Scientist: This site on an Exiguobacterium polysaccharide deacetylase family protein mixes aromatic rings with charged side chains, largely on loops. A binder must cover greasy surfaces while compensating polar groups for the water they lose.

The target is: MFTPEQQSITTGKSITEVPVVNMEKARVEKWNGVTKKVAYLTFEDGPSALTPDLLRTLDQLQTRATFFYLGSQVEAFPQEVKATAKAGHYIGLHGETHDYDTLYEKGKYVSEMQSVQKKIHELTKLTPHLTRPPYGSDPGITKKMASAIHSADFRVWDWSIDSMDWYYKDSAKEVANTVIRRAERPFEIILLHEQPQAIKALPAIVAGLQKKGYQFAIYDEDFHIPYNFTQHSNL

The starting nanobody, numbered sequentially along its chain, is: QVQLQESGGGLVQPGGSLRLSCAASGTGDYFARSGWYRQAPGKERELVASIMYYGIIRYAESVEGRFTISRDNVKNTLYLQMNSLKPEDTAMYYCRDFSGGSWGQGTQVTVSS

Computed backbone of the complex, before any changes:
């Protein structure tokens, strides 16, 4: 899709027929001492064969998202990585192996994130620093590991809402209801995966959260909001 | 916010069995990522067993083949079945929800020789 600077938002037009949709880069902000309500749609484990359908759905909803890519999937789906970046989504890092022992017992978290960062850079020229820990940061990220992650200039985002799309494999309705029911805080970070039920749930999720007063944003490296299960201060 | 309460601890002889339970209350899916820790007197709290997404289960080497973690999503309860108990298993046992970072208050297990 489009850089925010290339056009104003145009309603009613197909992305395939209109150049760049100018999507406002949103972040958690304060005004009059009150934080605006912001939701982050996040997708793990991609890219995949479903990435084109997911990007098309997000474009139809005029919503951008934050992705956490695995290095092996980046190698398998390089065009999808480029398309995700071109559409103006944020691409973060999800490691290489998705293997608990390798990442946390053998301590390969930083090296795996550096490896996938390089692969993404080669394809997009972006150098993202946000990581999503496979299986979540707790219990795997120890205090020592957190120091190493910080020293390597990485950040860590877990999630505030688990959509449970991994559990509700046949029910987009249950996925959407889970997200909408749990949304209550001034900001929400929503865990989703590139799965048919998650993609099908997106229209209901977006509509339901908008009715609750949320606007959607992507991760902004200039305004990192710490959110991790370990509560280590540097992530 | 989740609240966790352990139960099922007690005094047993070596070779005996206990089943620990951890009841969760509050909103959300509190046992998608959860585990059992233990803390013996004078030692650090250590992870004993964990259950993650997709039912992935891991155990500390010291309890291999003797302990079984499980969960009941209907009852919103996490279990630890402890068999062939040894004196070195004596500890305060805690459950933890890894997503919220919540701990229970603990339940004491004592294996007397």
């Amino acid at each position: 899709m489009f850089t925010p600077e290339q056009q104003s938002i145009t309603t009613g037009k197909s992305i395939t027929e209109v150049p760049v949709v100018n999507m406002e880069k949103a972040r958690v902000e304060k005004w009059n001492g009150v934080t605006k309500k912001v939701a982050y749609l996040t997708f793990e484990d991609g890219p995949s064969a479903l990435t084109p359908d997911l990007l098309r759905t997000l474009d139809q909803l005029q919503t951008r998202a934050t992705f956490f890519y695995l290095g092996s999937q980046v190698e398998a789906f390089p065009q999808e990585v480029k398309a995700t970046a071109k559409a103006g989504h944020y691409i973060g890092l999800h490691g290489e192996t998705h293997d608990y022992d390798t990442l946390y017992e053998k301590g390969k978290y930083v090296s795996e994130m550096q490896s996938v960062q390089k692969k993404i850079h080669e394809l997009t020229k972006l150098t993202p620093h946000l990581t999503r820990p496979p299986y979540g940061s707790d219990p795997g990220i120890t205090k020592k590991m957190a120091s190493a992650i910080h020293s390597a200039d990485f950040r860590v985002w877990d999630w505030s809402i688990d959509s449970m799309d991994w559990y509700y494999k046949d029910s987009a309705k249950e996925v959407a209801n889970t997200v909408i029911r749990r949304a209550e805080r001034p900001f929400e970070i929503i865990l989703l995966h590139e799965q048919p039920q998650a993609i099908k749930a997106l229209p209901a999720i977006v509509a339901g959260l908008q009715k609750k007063g949320y606007q959607f944003a992507i991760y902004d490296e200039d305004f990192h909001i710490p959110y991790n299960f370990t509560q280590h201060s540097n992530l | 916010q989740v609240q966790l309460q352990e139960s099922g601890g007690g005094l047993v002889q070596p070779g005996g069995s206990l089943r620990l339970s951890c009841a969760a209350s509050g909103t959300g899916d509190y046992f998608a990522r959860s585990g059992w820790y233990r803390q013996a007197p004078g030692k650090e709290r250590e992870l004993v067993a964990s259950i993650m997404y997709y039912g992935i289960i891991r155990y500390a080497e010291s309890v291999e083949g003797r302990f079984t973690i499980s969960r009941d999503n209907v009852k919103n309860t996490l279990y630890l079945q402890m068999n062939s108990l040894k004196p070195e298993d004596t500890a305060m046992y805690y459950c933890r929800d890894f997503s919220g970072g919540s701990w229970g208050q603990g339940t004491q297990v004592t294996v007397s020789s």

Colleague: The structures and outcomes here are all computed, so each verdict rests on prediction rather than an assay.

Scientist: The first round makes the binder substitutions A32->Y in CDR1 and M52->F in CDR2. A32 touches target W166, and M52 touches target P139. Does the pair weaken or strengthen binding?

Colleague: It strengthens predicted binding, and both carry forward. Y32 lies against target D162, while F52 keeps P139 and adds target Y100 and Y135. The rings probably cover more surface, though neither can take sole credit.

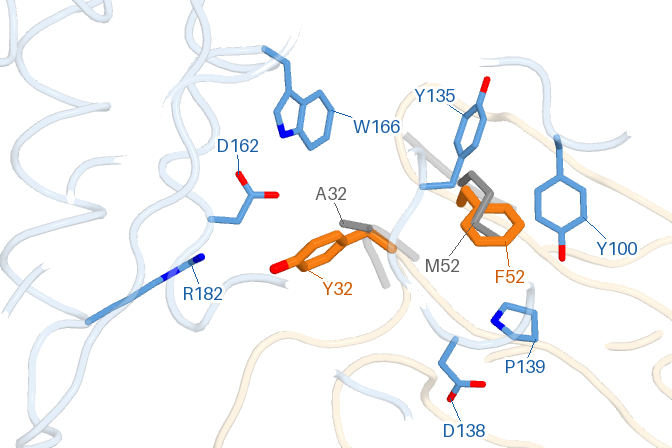
A32->Y and M52->F appear with old side chains gray, new ones orange, and target residues including Y100, Y135, P139 and D162 blue. Throughout, dashed lines are the polar contacts of just the one model drawn; the description keeps to bonds found in a majority of the models.

Scientist: Y32 meets target D162, and F98 in CDR3 rests on target D138 and P139. Do Y32->L and F98->Y leave the target bound more firmly than the running best does?

Colleague: No, far less firmly in the prediction, so both are dropped. The variant cannot be placed reliably, leaving no contacts to show which substitution is responsible.

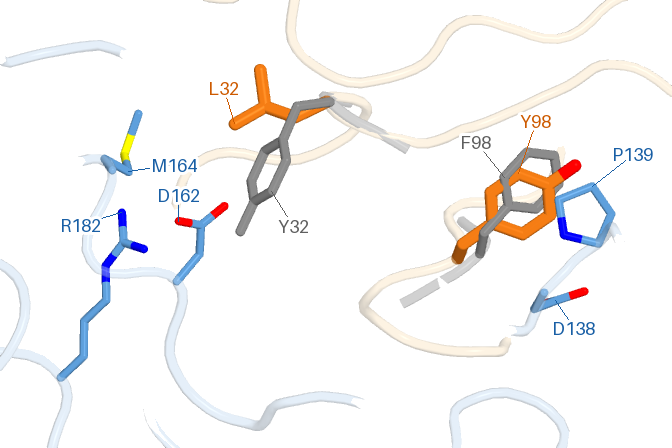
Y32->L and F98->Y are laid onto the earlier pose near target D138, P139 and D162.

Scientist: Does F98->V alone, removing that ring from target D138 and P139, do anything to binding?

Colleague: Yes, it greatly weakens predicted binding, and F98 stays. No dependable pose emerges, but valine is plausibly too short to replace a flat ring against proline.

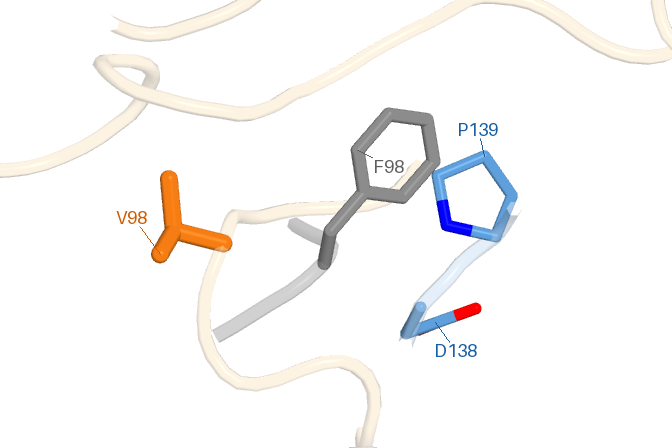
F98->V is laid onto the earlier pose beside target D138 and P139.

Scientist: R96 in CDR3 forms a salt bridge with target D138. Is it true that the R96->E variant binds more poorly than the running best?

Colleague: Yes, it is predicted to bind far more poorly, so R96 remains. Its placement is uncertain, but glutamate would presumably turn attraction to D138 into repulsion.

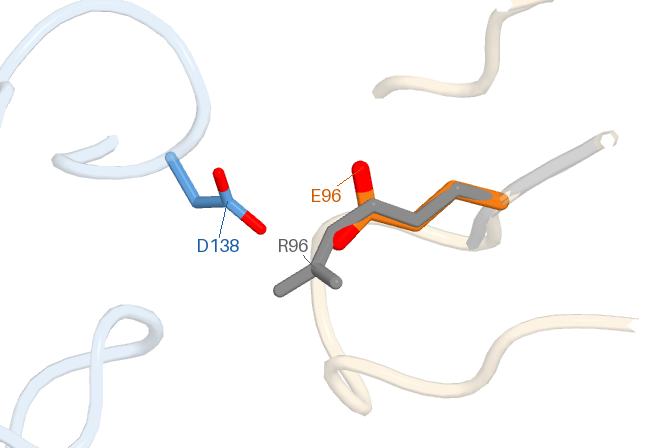
R96->E is laid onto the earlier pose next to target D138.

Scientist: G28 in CDR1 has no steady contact, while R58 in CDR2 touches target Y100 and pairs with target D101. Do G28->R and R58->K disrupt association?

Colleague: No, predicted association improves, and both join the running best. K58 keeps the same partners, while R28 sits near the similarly charged target R182. These contacts don't explain the gain.

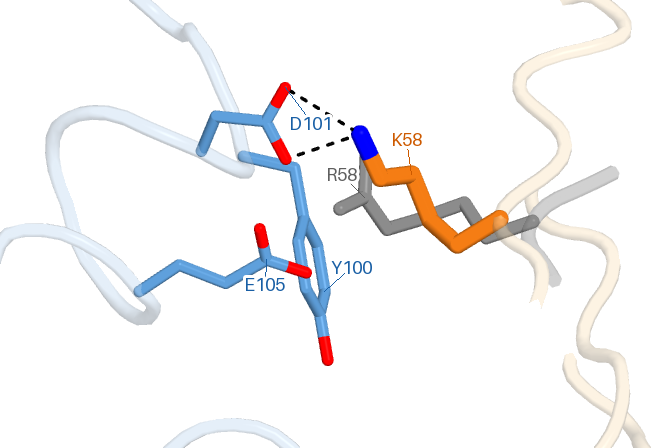
R58->K is shown with target Y100, D101 and E105.

Scientist: I56 in CDR2 leans on target Y135. Does I56->L weaken or strengthen binding?

Colleague: It strengthens modelled binding and is kept. L56 reaches target Y100 as well as Y135. Leucine is the same size but branches farther from the backbone, which probably fits these tyrosines better.

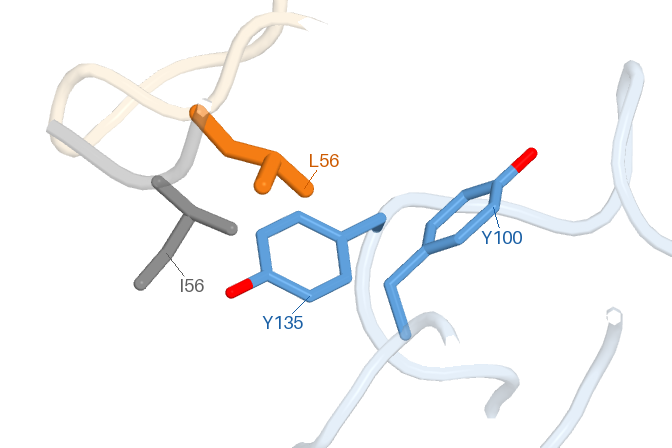
I56->L is shown with target Y100 and Y135.

Scientist: In CDR3, R96 pairs with target D138 and S99 touches target F229. Do R96->D and S99->T leave the target bound more firmly?

Colleague: No, computed binding is much weaker, and neither is adopted. There is no trustworthy pose. Another acid facing D138 is the likely problem, and threonine's own effect is unresolved.

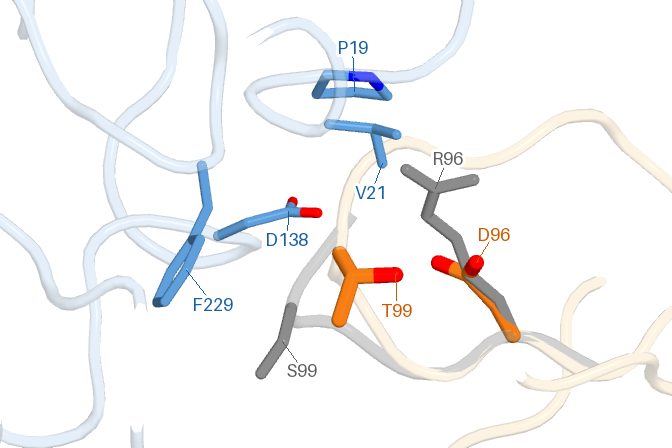
R96->D and S99->T are laid onto the earlier pose near target D138 and F229.

Scientist: T27 in CDR1 lacks a steady partner, and F98 covers target D138 and P139. Does combining T27->G with F98->W do anything to binding?

Colleague: Yes, predicted binding falls sharply, and both are discarded. The binder shifts, with G27 still unengaged. W98 keeps D138, trades P139 for target F229, and makes a backbone hydrogen bond to target W159. Despite new contacts elsewhere, binder R33 stops packing against target Y135 and W159, and binder D29 loses its salt bridge to target R182. Tryptophan may be too bulky for the original arrangement, though this round doesn't isolate it.

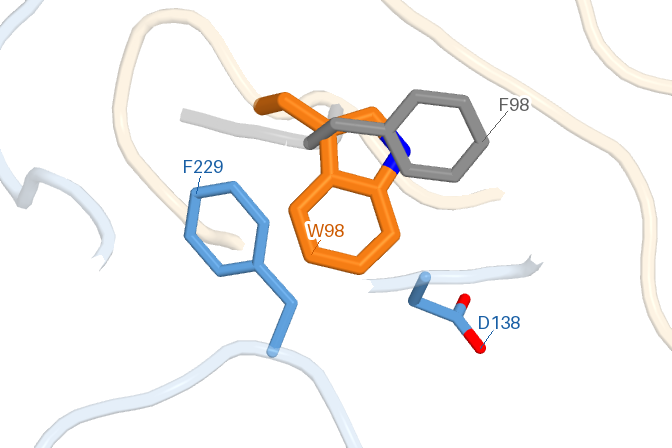
F98->W appears near target D138 and F229, with the old binder laid onto the new pose.

Scientist: In CDR2, F52 contacts target Y100, Y135 and P139, and Y53 contacts target W159 and W166. Does a variant with F52->W and Y53->G bind more poorly than the running best?

Colleague: Yes, according to the prediction, so neither stays. W52 keeps those partners and adds a hydrogen bond to the Y135 backbone, but G53 only grazes W166. Binder D29 again loses target R182, and binder R33 its packing against Y135. Removing the ring at 53 probably costs more than tryptophan could offer.

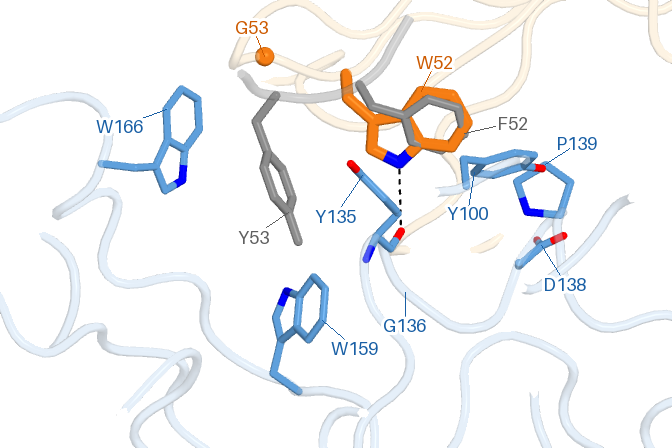
F52->W and Y53->G are shown with target Y100, Y135, P139, W159 and W166.

Scientist: Y53->F removes only the hydroxyl from that ring against target W159 and W166. Does it disrupt association?

Colleague: No, predicted association is about the same, and the running best keeps Y53. F53 touches both tryptophans, suggesting that the ring matters more than the hydroxyl.

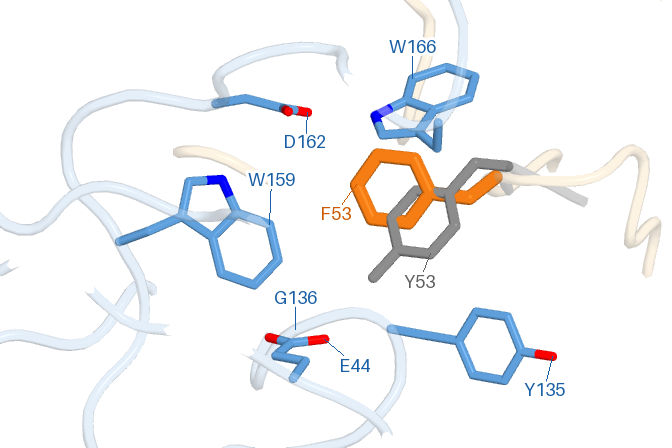
Y53->F is shown with target Y135, W159, D162 and W166.

Scientist: Its CDR2 neighbor Y54 also rests on target W166. Does Y54->D weaken or strengthen binding?

Colleague: It strengthens computed binding and carries forward. D54 touches target Y135 and hydrogen-bonds to it, although binder R33 stops packing against that tyrosine. A short hydrogen-bond acceptor seems to suit this spot better than another ring.

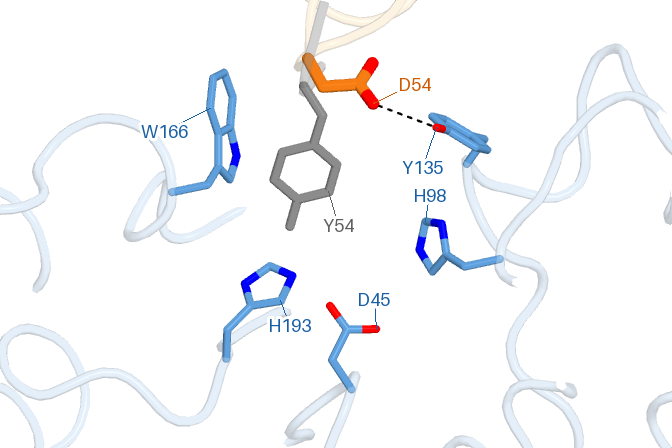
Y54->D is shown with target H98, Y135 and W166.

Scientist: Y53 now lies against target Y135 and W166. Does Y53->L leave the target bound more firmly?

Colleague: No, less firmly in the prediction, so Y53 stays. L53 keeps W166 but loses Y135. Being hydrophobic is apparently insufficient here without a ring's reach and flat face.

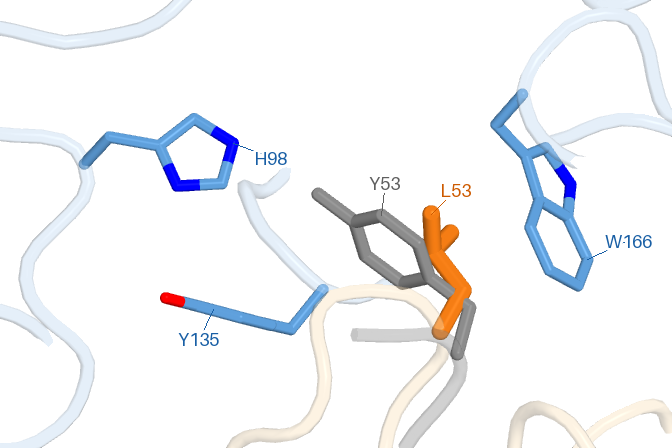
Y53->L is shown with target H98, Y135 and W166.

Scientist: Neither R28 in CDR1 nor G101 in CDR3 now has a steady target contact. Do R28->I and G101->Q do anything to binding?

Colleague: Not really, the pair is predicted to be neutral and isn't retained. I28 finds no partner, while Q101 hydrogen-bonds to the backbone of target F229 and touches target Q231. Those gains may only repay the cost of ordering and dehydrating glutamine.

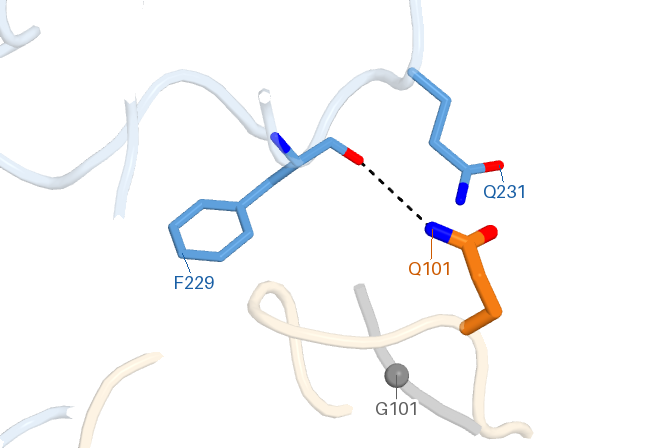
G101->Q is shown with target F229 and Q231.

Scientist: F31 in CDR1, like G101, makes no lasting contact. Is it true that F31->L with G101->Q binds more poorly than the running best?

Colleague: No, modelled binding is comparable, and the running best is unchanged. L31 stays unengaged, and Q101 again meets target F229 and Q231. Added contacts need not improve a design.

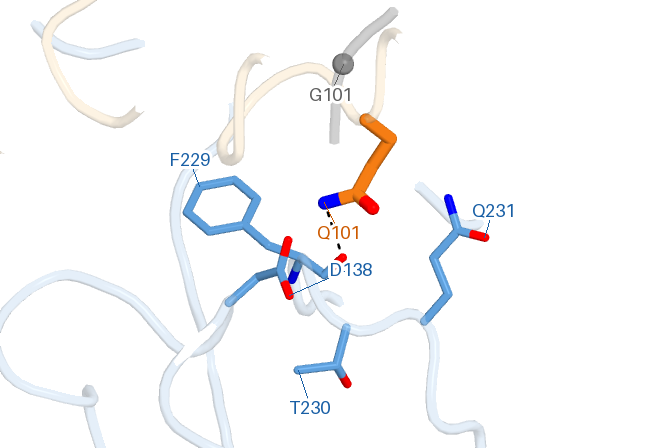
G101->Q is shown with target D138, F229, T230 and Q231.

Scientist: With R96 bridging to target D138 and S99 against target F229, do R96->E and S99->V disrupt association?

Colleague: Yes, predicted association suffers severely, and both are rejected. E96 sits near the like charge of D138, and V99 has no steady contact. Binder R33 forms a salt bridge with D138 but loses its contacts with target W159 and the Y135 backbone, while binder Y32 moves from target M164 to Y135 and W159. Repulsion and the lost R96 bridge would fit every acidic substitution at 96, though valine may contribute.

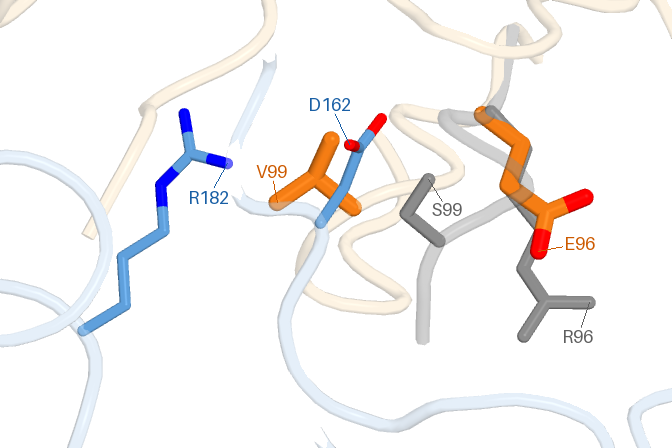
R96->E and S99->V appear with target D162 and R182, the old binder laid onto the new pose.

Scientist: Which design is best overall?

Colleague: The one carrying G28->R, A32->Y, M52->F, Y54->D, I56->L and R58->K. Its interface is confidently modelled, and its predicted binding is far better than the start's.

Its sequence is: QVQLQESGGGLVQPGGSLRLSCAASGTRDYFYRSGWYRQAPGKERELVASIFYDGLIKYAESVEGRFTISRDNVKNTLYLQMNSLKPEDTAMYYCRDFSGGSWGQGTQVTVSS

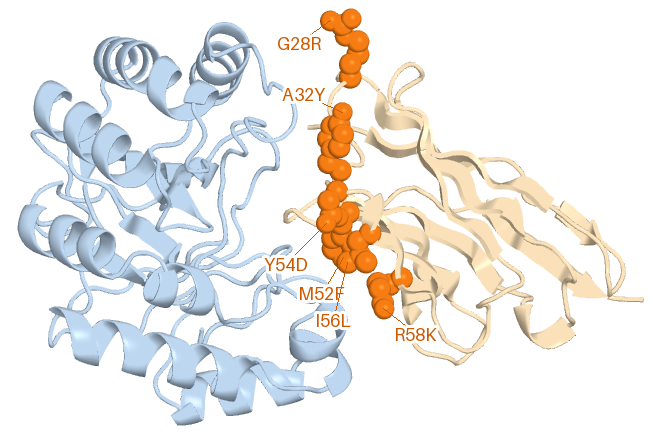
The whole final complex shows the target in pale blue, the binder in pale orange, and side chains differing from the start as orange spheres.

Scientist: What does this target want from a binder?

Colleague: The predictions favor arginine at binder position 96 facing target D138, and phenylalanine at 98 against target D138 and P139. In CDR2 they favor F52 and L56 over target Y100 and Y135, an aromatic ring at 53 against target W166, and aspartate at 54 bonding to Y135.

Around that core, binder K58 pairs with target D101 and E105, and binder Y32 covers target M164 and W166. Binder D29 pairs with target R181 and R182, and binder R33 bonds to the target backbone at Y135 and D138, though no round tests either position.

The predictions argue against acids at 96, against losing the ring at 53, and against replacing F98, most directly with valine, since tyrosine and tryptophan appear there only alongside other substitutions.